# Mutating a minibinder against a Bacillota L,D-TPase

The target is an L,D-TPase catalytic domain-containing protein from Bacillota.

Target sequence: MTLWIDVAVNKKQLTLYDASVVIKRYPIAVGKDLTPTPTGNYMIVNKEENPGGPYGDMWLGLSKPHYGIHGTSDPSSIGKEASLGCIRMQNKDVVELSSYVPLGTNVYIHK

Starting binder, the first baseline: DDPRSWPSQVARYLAAVPLRTAAERRVARRARRVIDRMRRQMRRSGVPLVGLALRSAEVSDPRLARLADELADLLQELNDLRQQ

All structures and binding effects here are computed, not measured.

## The helices facing target M43 and V45

What happens with Y13S and V50T? Binder Y13, in helix 1, rests against target M43, L103 and G104; binder loop residue V50 meets target E48.

Prediction: This mutant is far less likely to bind, by the model, and has no reliable pose. Serine probably leaves a hydrophobic patch uncovered, though V50T may contribute.

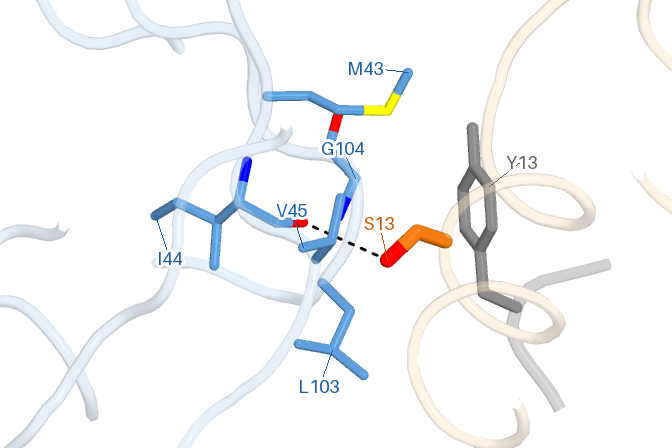
Y13S beside target M43, L103 and G104, with the old side chain gray, the new one orange and target residues blue. Here and below, any dashes link polar atoms that lie close in one sampled model; a bond that most other predictions lack is treated as absent in the text.

What about D69S and L75N in helix 3? Binder D69 grazes target P65 and H66, while binder L75 lies against target M43 and V45.

Prediction: Predicted affinity decreases sharply, and no dependable pose emerges. A polar amide may suit those nonpolar neighbours poorly, but neither mutation is tested alone.

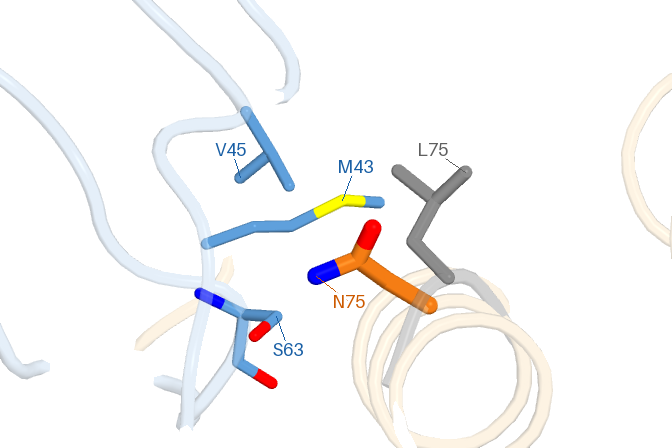
L75N, overlaid on the baseline pose, near target M43 and V45.

What does Q9F do in helix 1, where the binder's glutamine hydrogen-bonds to the backbone of target K47?

Prediction: The predicted effect is strongly negative. The binder cannot be placed with confidence, plausibly because phenylalanine cannot supply that hydrogen bond.

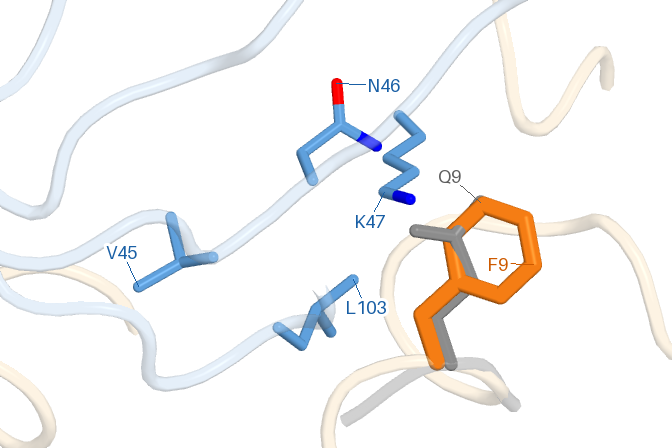
Q9F, overlaid on the baseline pose, near target N46 and K47.

How does N79H fare? This helix 3 asparagine touches target M43 and hydrogen-bonds to target N106 and the N41 backbone.

Prediction: Predicted affinity increases, and this mutant becomes the baseline. Histidine keeps the N106 bond, moves its backbone bond to target Y42, and lies against Y42, M43 and N106. Its ring seems to add packing while preserving polar contacts, although binder L75 loses target M43.

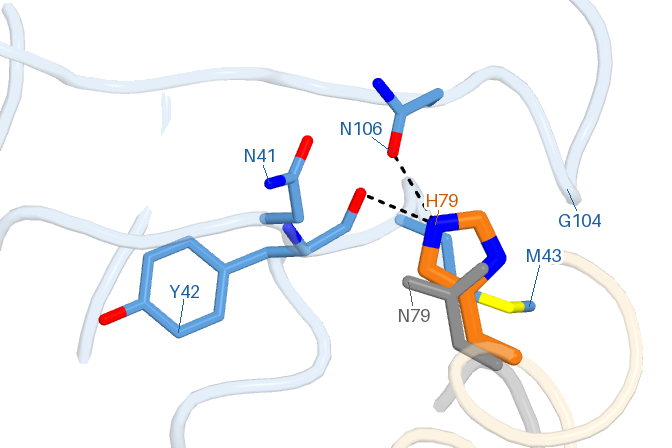
N79H among target N41, Y42, M43 and N106.

What follows from V10L, at a helix 1 valine that only brushes target V45 and L103?

Prediction: Binding becomes much less likely, by the model. Leucine settles against target V45, while binder W6 stops packing there, suggesting that the larger side chain crowds its neighbour.

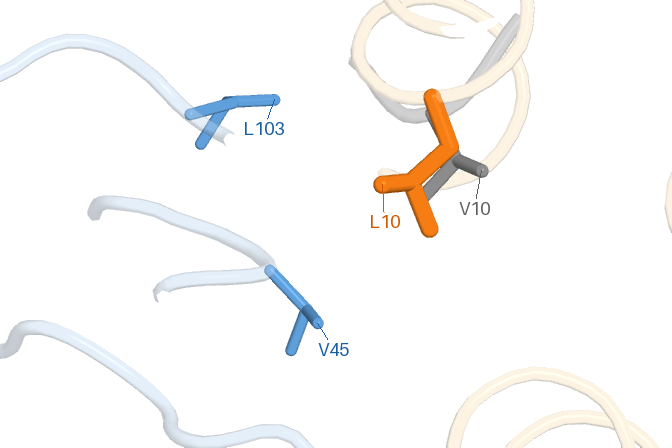
V10L beside target V45 and L103.

## The binder loop and the helical contacts

Does R55K matter? In the baseline, this binder loop arginine leans on target Y55 and W59.

Prediction: Predicted affinity is about unchanged, so the baseline stays. Lysine finds no lasting partner. Binder L52 loses target W59 while binder L54 gains target P51, so the loop may compensate by rearranging.

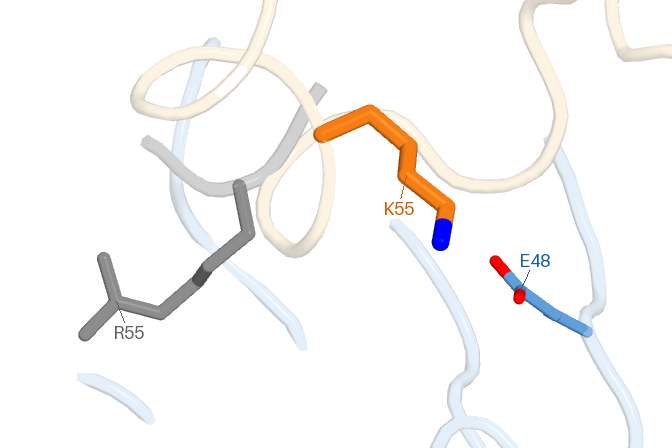
R55K near target E48, with the baseline overlaid on the new pose.

What if A72N replaces the helix 3 alanine that sits against target P65?

Prediction: There is a large decrease in predicted affinity. Asparagine touches target S63 and P65, but binder Q76 loses target Y42. Burying an amide without a hydrogen-bond partner may be the cost.

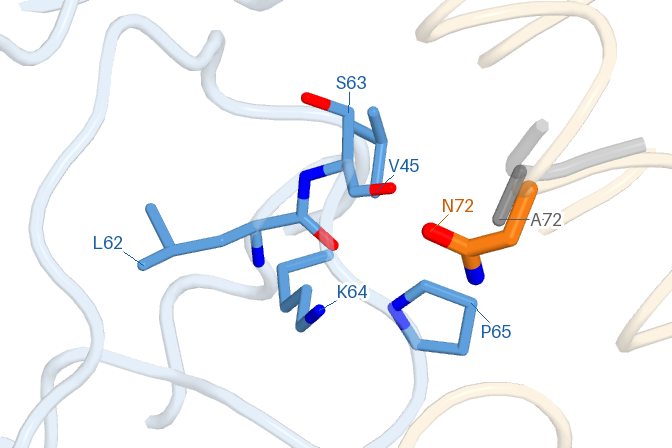
A72N beside target S63, K64 and P65.

How do Y13F and D69S act together? Binder Y13 covers target M43, L103 and G104, and binder D69 now hydrogen-bonds to target H66.

Prediction: The predicted effect is very negative, leaving no trustworthy pose. Losing the tyrosine hydroxyl, the aspartate's bond or both could be responsible.

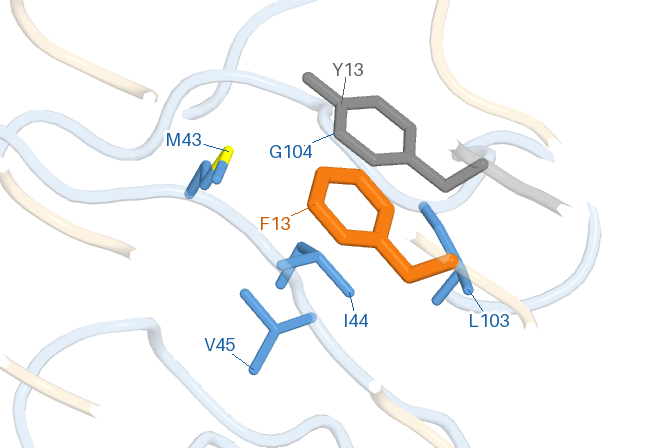
Y13F beside target M43, L103 and G104.

What comes of V50I and A72F, where the binder's valine meets target E48 and its alanine meets target P65?

Prediction: The mutant is more likely to bind, by the model, and both mutations enter the baseline. Phenylalanine spans target V45, S63 and P65. Isoleucine stays against target E48, which gains a hydrogen bond from the binder's G51 backbone. Broader nonpolar packing probably helps, though the credit cannot be divided.

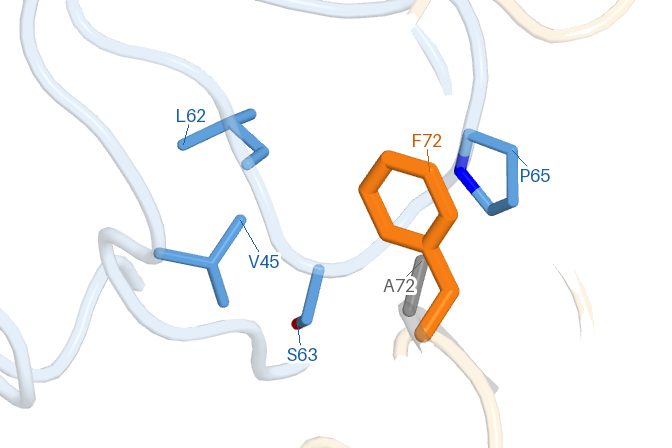
A72F among target V45, S63 and P65.

And A57I with H79R? Binder loop residue A57 skims target H66; binder H79 contacts target Y42, M43 and N106.

Prediction: Predicted affinity decreases greatly. Isoleucine has no stable contact. Arginine hydrogen-bonds to target N41, N106 and the Y42 backbone and still touches M43, so the contacts do not explain the loss.

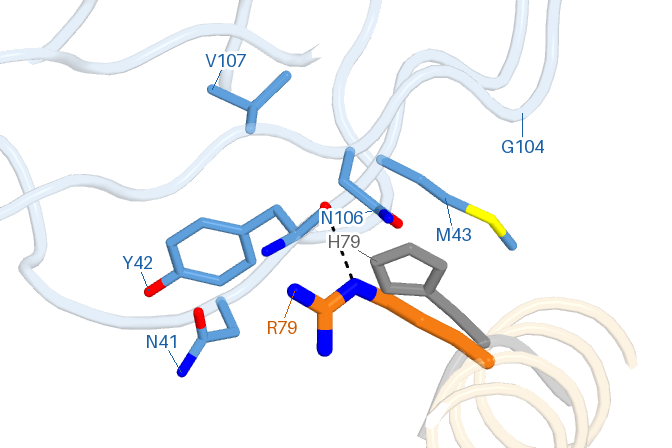
H79R among target N41, Y42, M43 and N106.

What do Q9E and L52E change? Binder Q9 touches target N46 and bonds to the K47 backbone; binder loop residue L52 rests on target Y55.

Prediction: The predicted effect is roughly neutral, and neither is kept. Glutamate 9 retains both contacts and adds target L103, while glutamate 52 only grazes target E48. The preserved backbone bond and new loop contacts with target Y55, W59 and H66 may explain the tolerance.

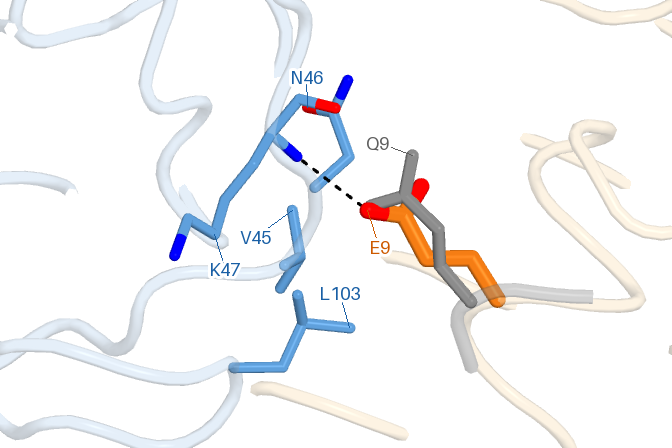
Q9E beside target N46, K47 and L103.

What about L52Q with Q76L? Binder L52 touches target Y55, and binder Q76, in helix 3, hydrogen-bonds to target S63 and the N41 backbone.

Prediction: By the model, binding is far less likely, and the pose is uncertain. Leucine's side chain can make neither hydrogen bond, a plausible cause, although L52Q may share the blame.

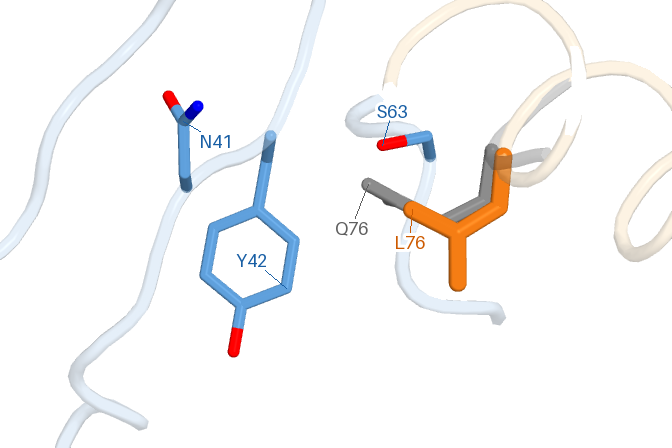
Q76L beside target N41, Y42 and S63.

How does Q9F behave alongside R55Q? Binder Q9 contacts target N46 and the K47 backbone; binder R55 now hydrogen-bonds to target Y55.

Prediction: Predicted affinity decreases steeply. Phenylalanine meets target N46 and E48 without the backbone bond, and glutamine 55 merely brushes target H66. The binder shifts, moving its W6 from target V45 to L62, S63 and P65. Given its earlier result alone, Q9F is the likelier cause.

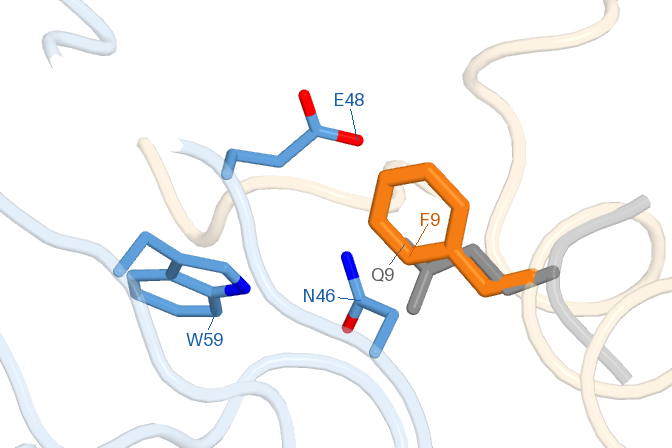
Q9F near target N46, E48 and W59, with the baseline overlaid on the new pose.

## Around target H66, and binder helices 2 and 3

What results from R55H and Q83A? Binder R55 bonds to target Y55, while binder Q83, ending helix 3, lightly touches target N106.

Prediction: Binding is about as likely as before, by the model, and the baseline stands. Histidine lies against target W59, G61 and H66 and hydrogen-bonds to N46 and the H66 and Y67 backbones; alanine has no regular partner. The extra contacts bring no evident net benefit.

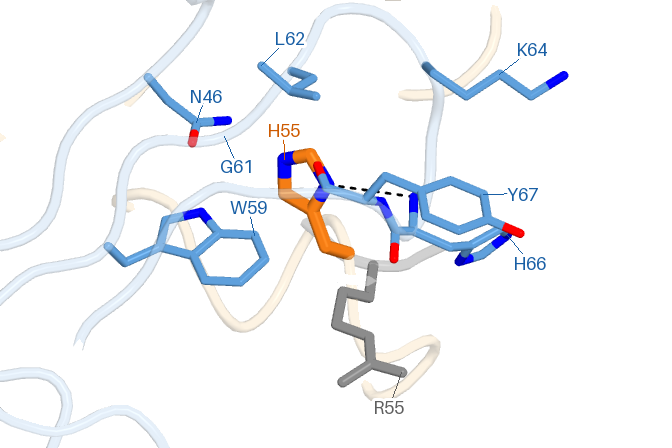
R55H among target N46, W59, H66 and Y67.

How do S56T and L75I fare? The binder's loop serine grazes target H66, and its leucine sits on target V45.

Prediction: A large negative effect is predicted. Threonine skims target Y55, isoleucine touches target M43 and V45, and binder Q76 stops packing against target S63. Branching near the backbone may disturb the helix or loop, but the contacts leave this open.

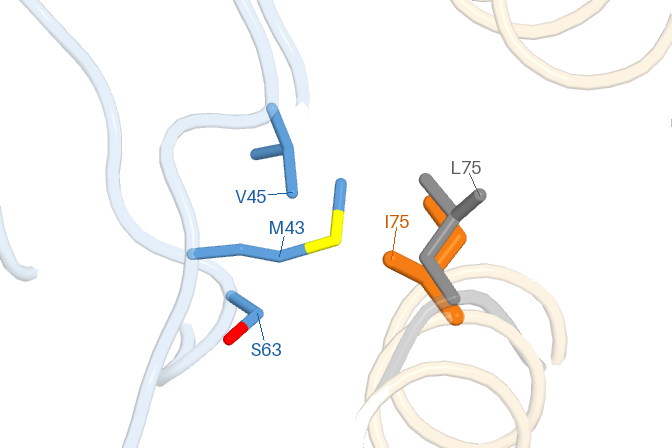
L75I beside target M43, V45 and S63.

What does A57Y do at the binder loop alanine that just reaches target H66?

Prediction: Predicted affinity holds about level, and the mutation is not retained. Tyrosine rests against H66, but binder G51 loses its bond to target E48, perhaps cancelling any gain.

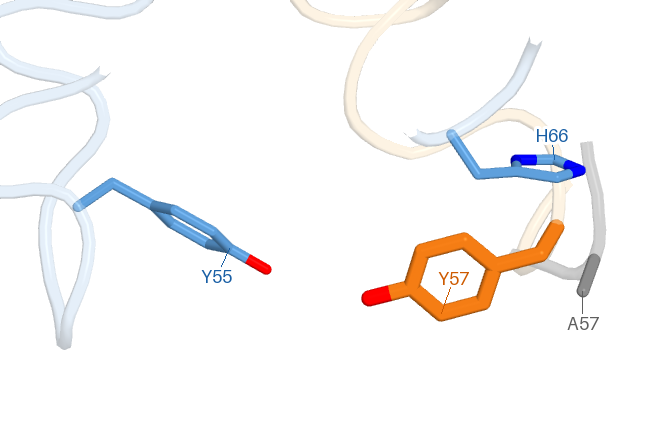
A57Y beside target Y55 and H66.

What if R55K accompanies F72Q? The binder's arginine bonds to target Y55, and its phenylalanine covers target V45, S63 and P65.

Prediction: Predicted affinity decreases. Lysine makes no persistent contact, and glutamine touches target S63, K64 and P65 but misses V45. Since R55K was neutral on an earlier baseline, losing the ring is the more probable cause.

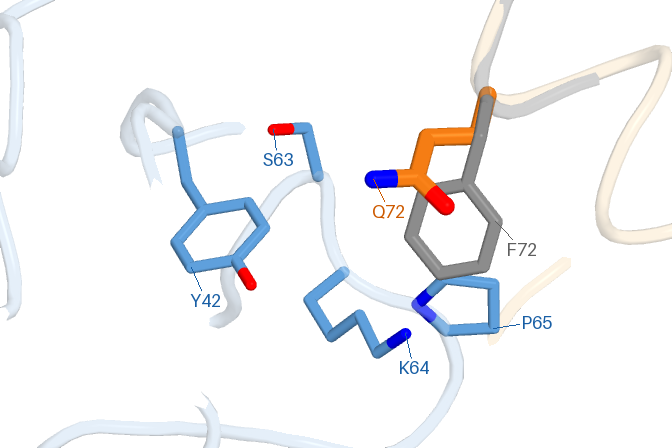
F72Q near target S63, K64 and P65, with the baseline overlaid on the new pose.

What happens with M42G in binder helix 2 and R82M in helix 3, where neither original residue consistently touches the target?

Prediction: The predicted effect is positive, and both join the baseline. Neither new residue holds a target contact, so any influence is presumably indirect. Binder R55 gains a hydrogen bond to the target's P51 backbone, binder L75 regains target M43, and binder G51 loses its bond to target E48.

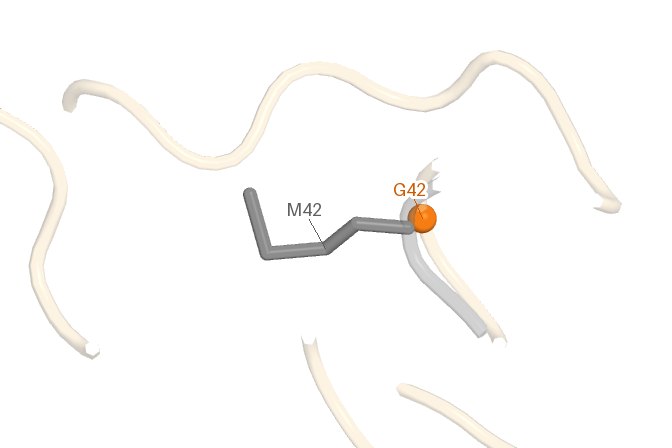
M42G, with no target residue close enough to draw.

## The whole interface

The best design carries M42G, V50I, A72F, N79H and R82M. By the model, it is far more likely to bind than the starting binder, and its interface is confidently predicted.

Final sequence: DDPRSWPSQVARYLAAVPLRTAAERRVARRARRVIDRMRRQGRRSGVPLIGLALRSAEVSDPRLARLADELFDLLQELHDLMQQ

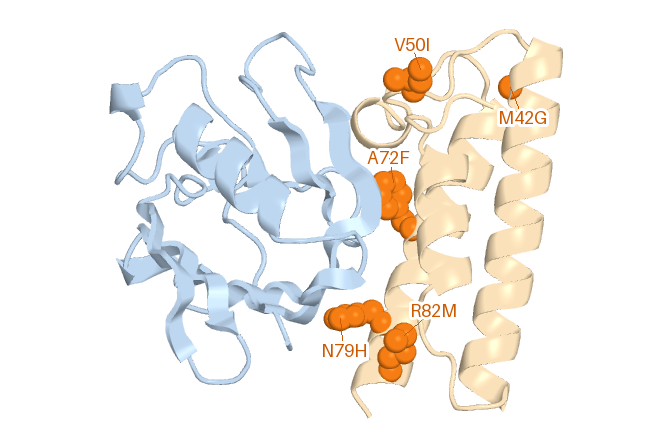
The final complex, with the target pale blue, the binder pale orange and side chains that differ from the start as orange spheres.

The predictions favor nonpolar and aromatic cover over target M43, V45, P65 and L103, supplied by binder W6, Y13, F72 and L75. Around this they favor hydrogen bonds to the target's strand backbones: binder W6 to target V45, Q9 to target K47, Q76 to target N41, and H79 to target Y42. Glutamate also appears acceptable at binder position 9, and loop position 55 tolerates lysine or histidine without a gain.

The clearest things to avoid in the binder are phenylalanine at 9, leucine at 10 and asparagine at 72. Paired mutations also argue, less directly, against glutamine at 72, arginine at 79, and replacing Y13, D69, L75 or Q76.